Variants of a minibinder against a TPM domain-containing protein

The target, a TPM domain-containing protein from Sphaerotilaceae (possibly a single domain of it): MTHTLLRTLRHLATGRRAVKRALDATALQRLQQAITASEQGHDGQIRLCVEAALPWRYLRGRASPRDRALTMFAKLRVWDTERNNGVLVYLLLADRAIEVVADRALHRRIAPADWQTLVEAMRGPLHEGRHEQALQTAVATLDGWLRQHFPADPSPARTRDNELPDQVELG

The starting minibinder, 69 residues long: SIAFLERLIKGLRRRLAFLIANGGNIDKDMPREDEDAPAKNDSEIAQQMDIPDVRQLLKELKAALAELQ

Folding the sequences together gives this model.
Amino acid sequence: MTHTLLRTLRHLATGRRAVKRALDATALQRLQQAITASEQGHDGQIRLCVEAALPWRYLRGRASPRDRALTMFAKLRVWDTERNNGVLVYLLLADRAIEVVADRALHRRIAPADWQTLVEAMRGPLHEGRHEQALQTAVATLDGWLRQHFPADPSPARTRDNELPDQVELG
Amino acid sequence: SIAFLERLIKGLRRRLAFLIANGGNIDKDMPREDEDAPAKNDSEIAQQMDIPDVRQLLKELKAALAELQ
């Protein structure tokens, strides 16, 4: 059996119930609350996206998890921020893949080794089935970086507008 | 697992028959036949597949099943 067929079978076997098992409603609420709380301290945007499996056209085209994450960055309009400081954390459950896609303003401020450290910190919990813990780690780390480089404006009216939804995107 | 492959082949054969009966229109939803099986995976990815894709996957699955048996 080829590697391509095995991957296709893994994606066919990974349905939306896998997302619900990974992140129940309470976990999703806690993650949304963490993102909302984070936005009080910085002027960037954090989006989370968790998909069970790739759409067929991506599987047929042998797309990587990174290819899909870049598409989701565009589709979720993570680029649509005043200062180009949006960031997407993308999980693909069928491949056990983690992708972090940052817009250019954040990306050029964070060293490549630090991005890799973040992804590695998420990998252990994900392999143990602790999906919320992995995502909370990502939110906390990104929050720290965004507070350092893009601290919130002290004016409450201007710093409270949310450019992107806080809810976790599920697929 | 052999049981998963057999279930998947059955679902894809049903999908293929439905596509042929509906002129290859991938936008039509199949009626649910089995409450346990179709609710999981087949409807999400398989509903995105056209006739050539379903036939190709069936061919590969049948070859894989024969290899395991």
């Amino acid at each position: 059996m080829t590697h391509t067929l095995l991957r296709t079978l893994r994606h066919l076997a990974t349905g939306r119930r896998a997302v619900k098992r990974a992140l129940d409603a309470t976990a999703l609420q806690r993650l949304q609350q963490a993102i909302t709380a984070s936005e009080q301290g910085h002027d960037g945007q954090i989006r989370l996206c968790v998909e069970a499996a790739l759409p067929w056209r991506y599987l047929r085209g042998r797309a990587s998890p990174r290819d899909r994450a870049l598409t989701m960055f565009a589709k979720l309009r993570v680029w649509d921020t005043e200062r180009n400081n949006g960031v997407l954390v993308y999980l693909l459950l069928a491949d056990r893949a983690i992708e972090v896609v940052a817009d250019r303003a954040l990306h050029r401020r964070i060293a490549p080794a630090d991005w890799q450290t973040l992804v590695e910190a998420m990998r252990g919990p994900l392999h143990e089935g602790r999906h919320e813990q992995a995502l909370q780690t990502a939110v906390a780390t990104l929050d720290g970086w965004l507070r350092q480089h893009f601290p919130a404006d002290p004016s409450p009216a201007r710093t409270r507008d949310n450019e992107l939804p806080d809810q976790v995107e599920l697929g | 697992s052999i049981a998963f492959l057999e279930r998947l082949i059955k679902g894809l054969r049903r999908r293929l028959a439905f596509l042929i009966a509906n002129g290859g229109n991938i936008d039509k939803d199949m009626p649910r036949e089995d409450e346990d099986a179709p609710a999981k995976n087949d409807s999400e990815i398989a509903q995105q597949m056209d006739i050539p894709d379903v036939r190709q996957l069936l061919k590969e699955l049948k070859a894989a099943l024969a290899e395991l048996q």

The site combined a helical stretch near the target's N-terminus, carrying L5, L9 and L12, with the turn at T14 and G15 and a second patch around W56. Arginines, including target R16, R17 and R60, bordered this largely hydrophobic surface, which the binder faced with three helices and their connecting loops. All structures and effects on binding described here came from computation, not experiment. Each variant was made from the parent sequence, meaning the best design up to that point, and compared with it.

The first variant changed L to G at position 5, where the leucine in binder helix 1 had rested against target L9. Versus the parent sequence, it was predicted to be the weaker binder. It could not be placed reliably on the target. Glycine removes the hydrophobic side chain and tends to loosen a helix, and either effect may have contributed.

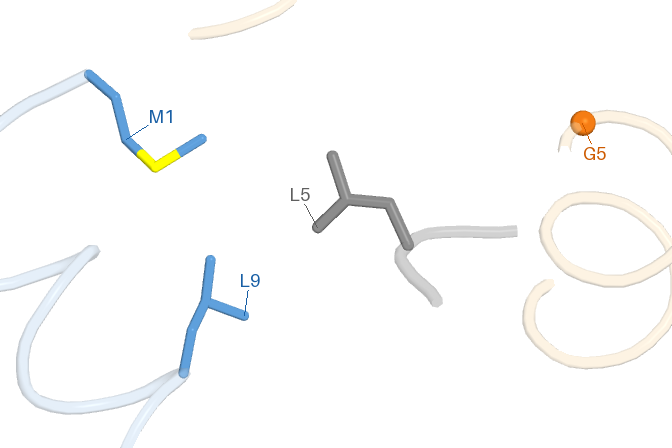
L to G at position 5 near target M1 and L9, overlaid on the parent pose, with the old side chain gray, the new one orange and target residues blue. Only one of the repeated predictions is pictured each time, with dashes for its possible hydrogen bonds; the text follows the consensus of the predictions, so the two can differ.

Next came E to Q at position 44 with E to V at position 60. Binder E44, in helix 2, had formed a salt bridge with target R16, and E60, in helix 3, had touched target L5. Predicted affinity decreased relative to the parent sequence, and the binding geometry was uncertain. Losing the charge opposite R16 was a plausible cause, but neither mutation was tried alone.

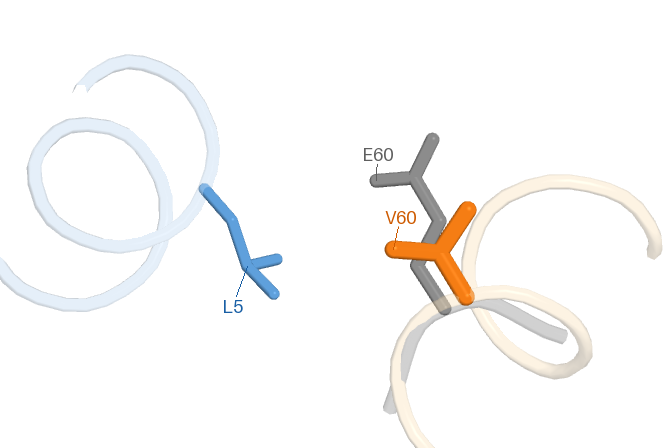
E to V at position 60, beside target L5.

Another variant combined N to M at position 41 and L to H at position 61. Binder N41, in a loop, had hydrogen-bonded to the backbone of target L12, A13 and G15, while L61 in helix 3 had met target L9. The model indicated greatly impaired binding and gave no dependable complex. A methionine side chain cannot replace those hydrogen bonds and histidine is more polar than leucine, so either could have been responsible.

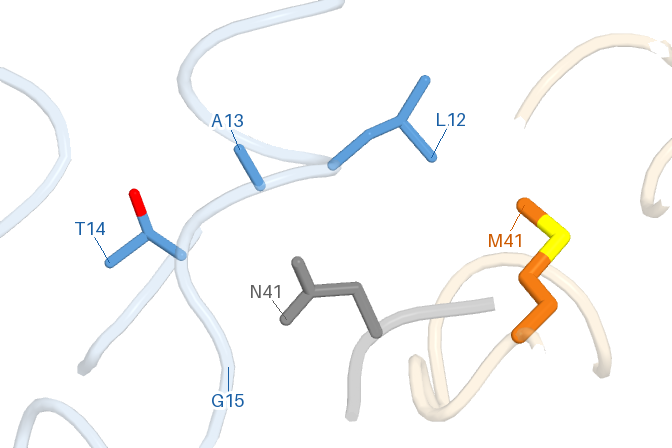
N to M at position 41, overlaid on the parent pose near target L12, A13, T14 and G15.

The mutation K to E at position 40 replaced a loop lysine that had only grazed target G15 and R17. Against the parent sequence, this variant won on predicted affinity and was carried forward. Binder E40 itself made only marginal contact with R17, but binder D42 now lay against G15 and R17 and hydrogen-bonded to the R17 backbone. Reversing the charge probably let the loop settle nearer this basic part of the target.

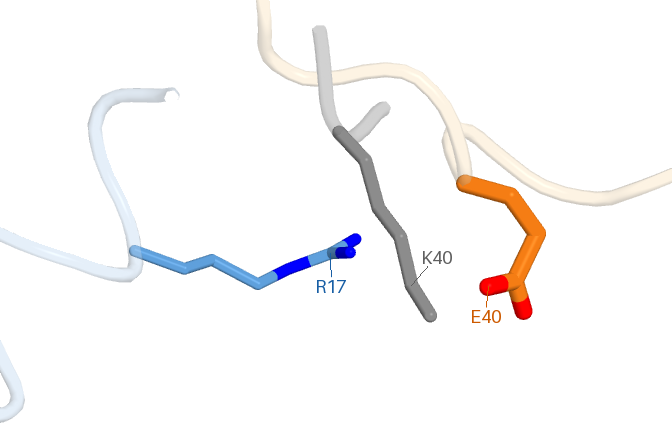
K to E at position 40 near target R17, with the earlier binder overlaid on the new pose.

In helix 3, D to W at position 53 replaced an aspartate that had touched target W56 and R60, hydrogen-bonding to the former and forming a salt bridge with the latter. The mutation was predicted to disfavor binding strongly. No trustworthy arrangement of the two chains emerged. Tryptophan lacks the carboxylate behind both polar interactions, and its bulk may have been hard to accommodate.

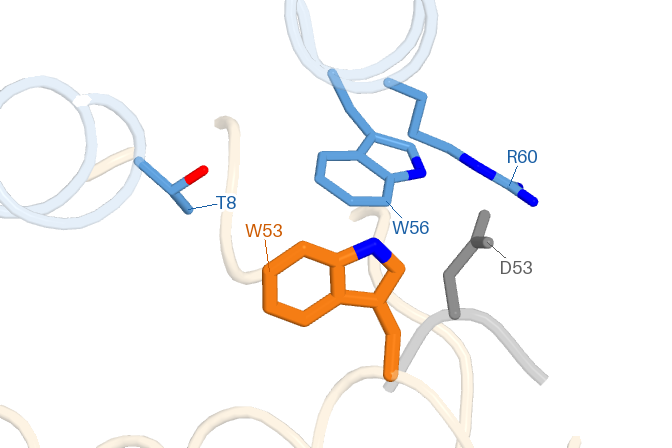
D to W at position 53, with target T8, W56 and R60.

The following variant changed M to T at position 49, a loop position where methionine had leaned on target W56. It was modelled as a much weaker binder than the parent sequence, and its placement was unresolved. The short, polar threonine presumably could not cover the indole ring as a long, flexible methionine did.

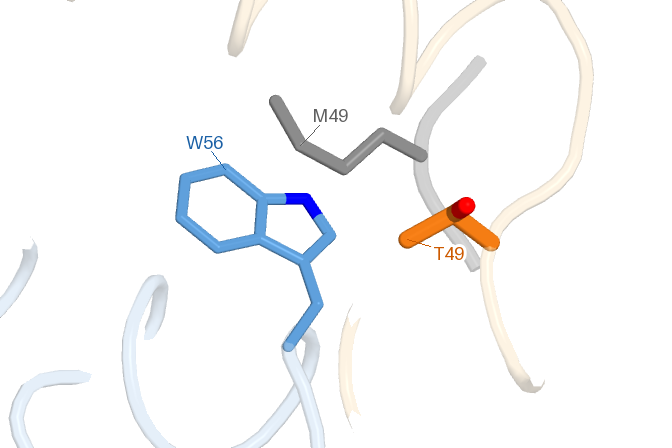
M to T at position 49, beside target W56.

In helix 2, I to V at position 45 shortened a side chain that had sat among target H11, L12 and W56. Computed affinity fell relative to the parent sequence. Valine still reached L12 and W56 but not H11, and binder D42 lost its packing against target R17. Isoleucine's extra methyl group apparently helped fill the space where the two parts of the site met.

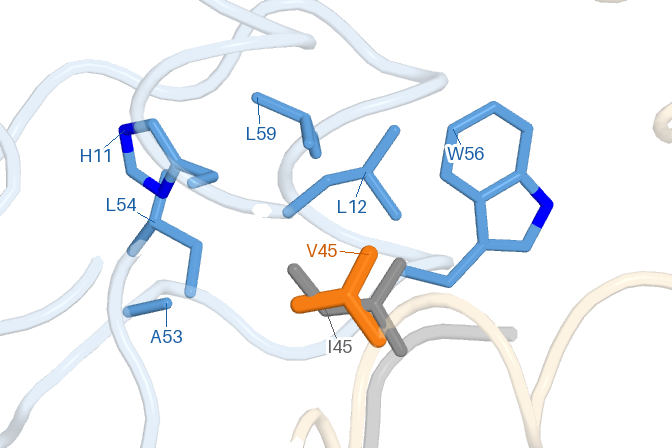
I to V at position 45, among target H11, L12, A53, L54, W56 and L59.

The mutations Q to Y at position 48 and M to L at position 49 were made together. Binder Q48, in helix 2, had contacted target P55 and W56 and hydrogen-bonded to the W56 backbone, and M49 had also touched W56. The prediction was severely impaired binding, without a well-defined complex. The pair may have disturbed both the hydrogen bond and the fit around W56, though their shares could not be separated.

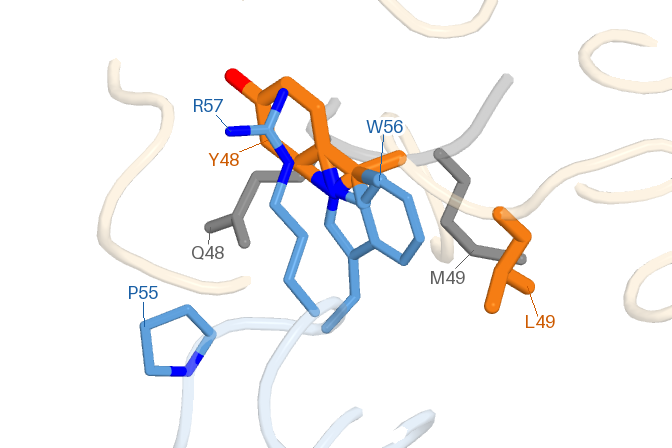
Q to Y at position 48 and M to L at position 49, with target P55, W56 and R57.

A helix 3 variant carried D to I at position 53 and E to F at position 60. The aspartate had engaged target W56 and R60, and the glutamate had rested on target L5. This variant lost heavily to the parent sequence on predicted affinity and could not be positioned with confidence. Removal of the D53 carboxylate was again a likely cause, although a cost at position 60 could not be excluded.

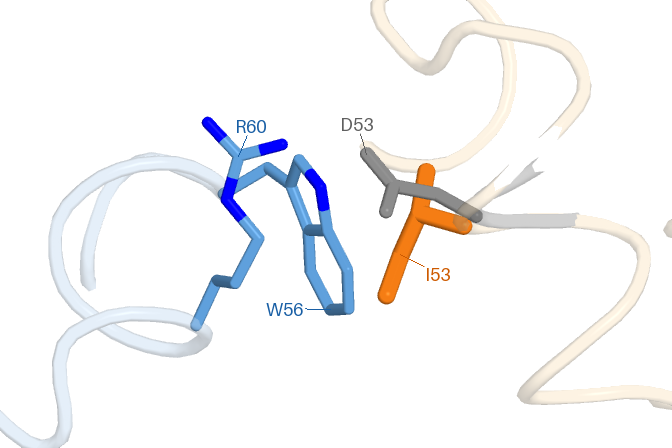
D to I at position 53, overlaid on the parent pose near target W56 and R60.

At the start of helix 2, D to Y at position 42 replaced a residue that had touched target G15 and held R17 through a salt bridge and a hydrogen bond to its backbone. The mutation favored binding in the model, and the variant became the parent sequence. Binder Y42 and A39 now packed against target L12, while binder E40 took over the contact with G15 and the bond to the R17 backbone. Contacts from binder F4, S43 and L61 to target A13, L12 and L9, respectively, disappeared. Better burial of target L12, with E40 standing in for the aspartate, probably outweighed those losses.

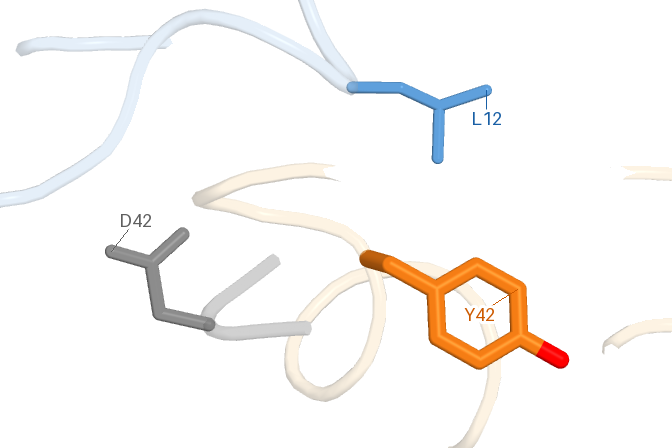
D to Y at position 42 beside target L12, with the earlier binder overlaid on the new pose.

Back in helix 1, L to W at position 5 enlarged the residue that had contacted target L9. Compared with the parent sequence, this variant was expected to be much the weaker binder. Tryptophan kept the L9 contact and also reached target M1, so the contacts alone did not explain the result. The large ring may have strained the packing of the binder's own helices.

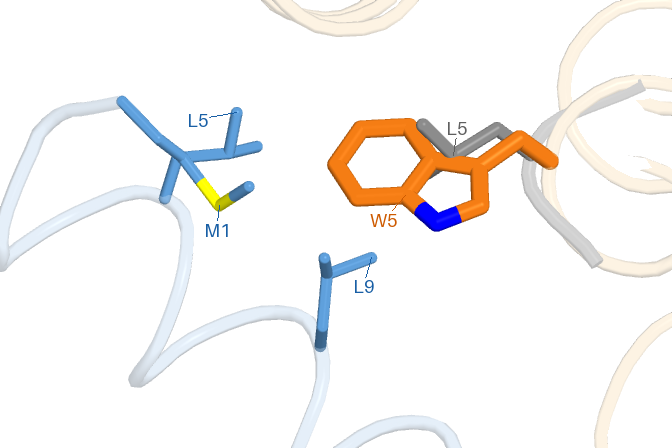
L to W at position 5, with target M1, L5 and L9.

The next variant paired L to F at position 12, in helix 1, with D to E at position 29, in a loop. Neither original residue had made consistent contact with the target. Predicted affinity increased over the parent sequence, and both mutations were kept. Binder F12 reached target L12, whereas E29 made no lasting contact, and binder E40 lost its packing and hydrogen bond with target R17. Added hydrophobic cover from phenylalanine was the likelier explanation, but no variant isolated it.

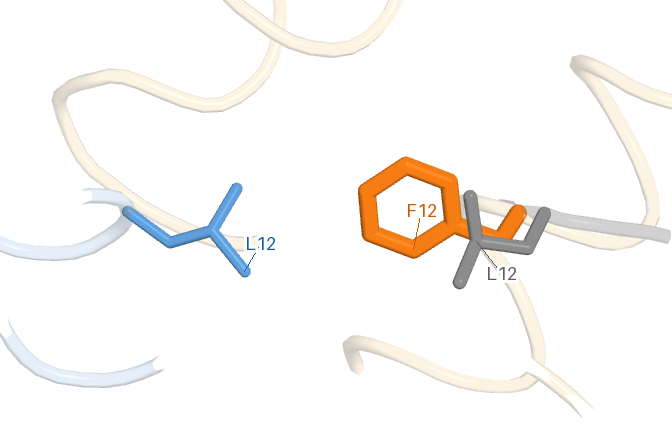
L to F at position 12 of the binder, beside target L12.

The mutation R to D at position 32 reversed the charge of a loop residue that had no persistent contact with the target. The model reported essentially unaltered binding, and the parent sequence was retained. Aspartate did not engage the target either, which suggested that extra negative charge brought little benefit away from the interface.

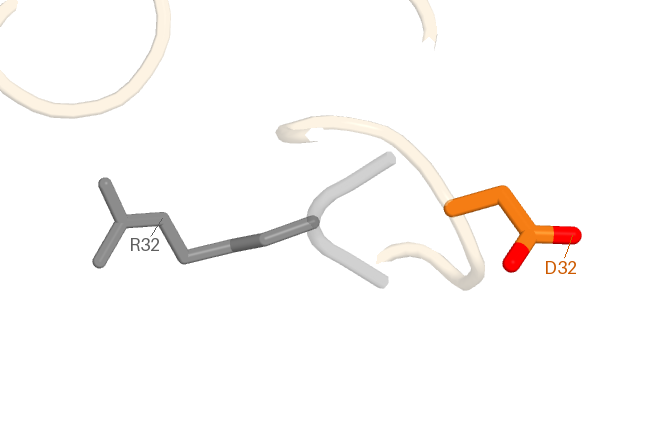
R to D at position 32, with the earlier binder overlaid on the new pose and no target residue near enough to draw.

Then M to V at position 49 was combined with D to N at position 53. Both original residues had contacted target W56, with D53 also supplying the hydrogen bond to it and the salt bridge to target R60. Against the parent sequence, the variant lost by a wide margin on computed affinity, and its binding mode was unclear. Valine has less reach than methionine and asparagine lacks aspartate's charge, so either or both may have weakened the hold on this patch.

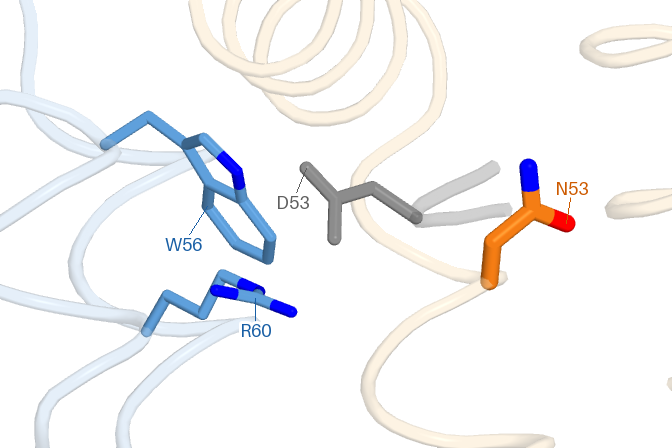
D to N at position 53, overlaid on the parent pose near target W56 and R60.

The single mutation Q to I at position 48 replaced the glutamine that had lain against target W56 and hydrogen-bonded to its backbone. It strongly disfavored binding in the prediction. Isoleucine still touched W56 but could not form the hydrogen bond. Elsewhere, binder E40 exchanged a salt bridge with target R21 for a bond to the R17 backbone. The result suggested that hydrophobic contact at position 48 was no substitute for the glutamine amide.

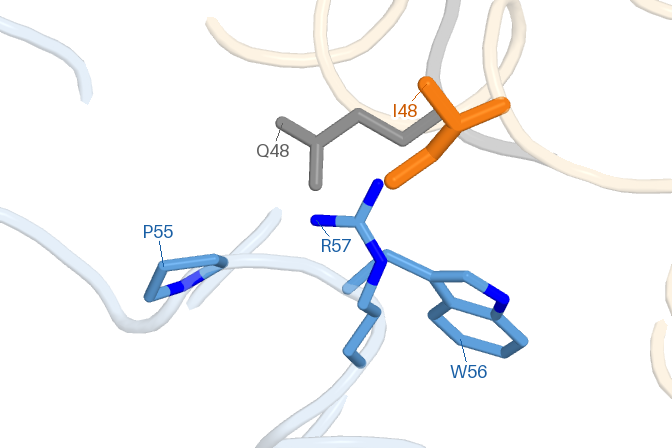
Q to I at position 48, with target P55, W56 and R57.

A loop variant carried E to D at position 40 and N to G at position 41. Binder E40 had bonded to the target G15 backbone and paired with R21, while N41 had bonded to the backbone of target H11 and L12 and touched L12, T14 and G15. The variant was predicted to bind about as well as the parent sequence, which stayed in place. D40 hydrogen-bonded along the target backbone from G15 to A18 and formed a salt bridge with R17, and G41 kept only the main-chain bond to L12. Binder Y42 gained a main-chain bond to target L12 and binder L5 met target L9, while A39 left target L12. The aspartate's new bonds may have offset the loss of the asparagine side chain.

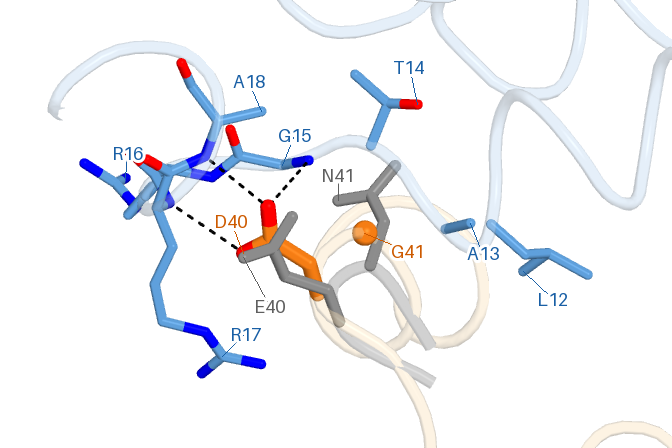
E to D at position 40 and N to G at position 41, with target residues L12 through A18.

Another pair was F to H at position 4 and E to K at position 40. Binder F4, in helix 1, had packed against target L9, and E40 had engaged target G15 and R21. Modelled affinity dropped sharply relative to the parent sequence. Neither new residue held a stable contact. Binder N41 lost its hydrogen bonds to target H11 and L12, and A39 lost contact with target L12, although Y42 gained it. Repulsion between lysine and the target's arginines would fit the earlier result at position 40, but losing the phenylalanine may also have mattered.

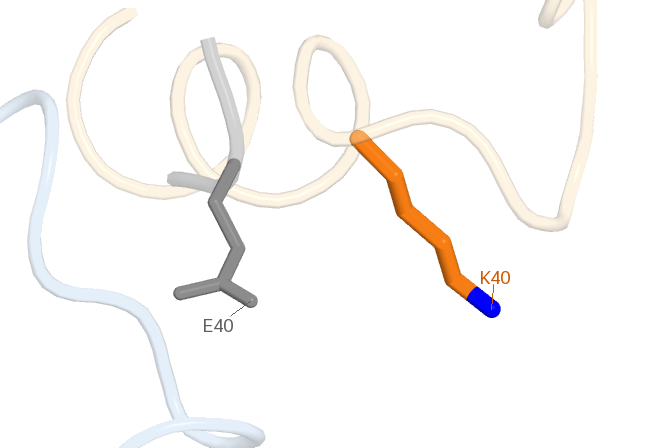
E to K at position 40, with the earlier binder overlaid on the new pose and no target residue near enough to draw.

The best design overall carried L to F at position 12, D to E at position 29, K to E at position 40 and D to Y at position 42. It was predicted to bind far better than the starting design, and its interface was modelled with confidence.

Its sequence: SIAFLERLIKGFRRRLAFLIANGGNIDKEMPREDEDAPAENYSEIAQQMDIPDVRQLLKELKAALAELQ

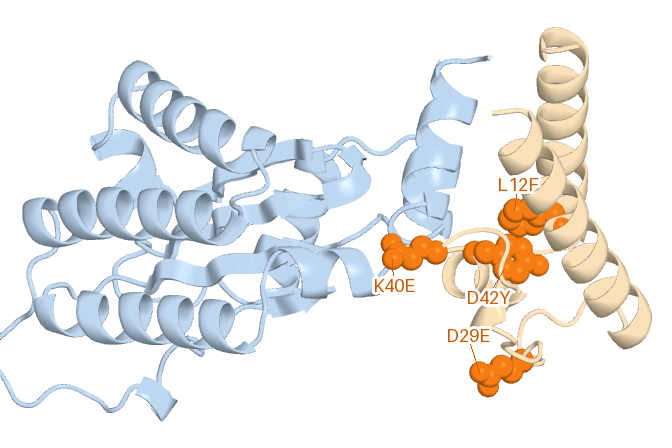
The whole final complex, with the target pale blue, the binder pale orange and the side chains that differ from the start as orange spheres.

Taken together, the predictions favored a binder that surrounded target W56 with both packing and polar bonds. This meant isoleucine at position 45 to span target H11, L12 and W56, glutamine at 48 to bond to the W56 backbone, methionine at 49 to lie against W56, and aspartate at 53 to link W56 and R60. Every variant that altered one of these residues had weaker predicted binding, and each position was changed alone at least once.

On the target's N-terminal helix, the predictions favored hydrophobic cover for L9 and L12, supplied in the best design by binder F4, L8, F12 and A39. Tyrosine was preferred to aspartate at position 42, although its contact with target L12 did not persist in every model. Beside the target's G15 turn and its arginines, they favored an acidic residue at position 40 and hydrogen bonds to the target backbone, with E40 and N41 performing about as well as D40 and G41. The changes to avoid, according to the predictions, were lysine at position 40, glycine or tryptophan at binder position 5, shorter side chains at 45 and 49, and hydrophobic replacements for the polar residues at 48 and 53.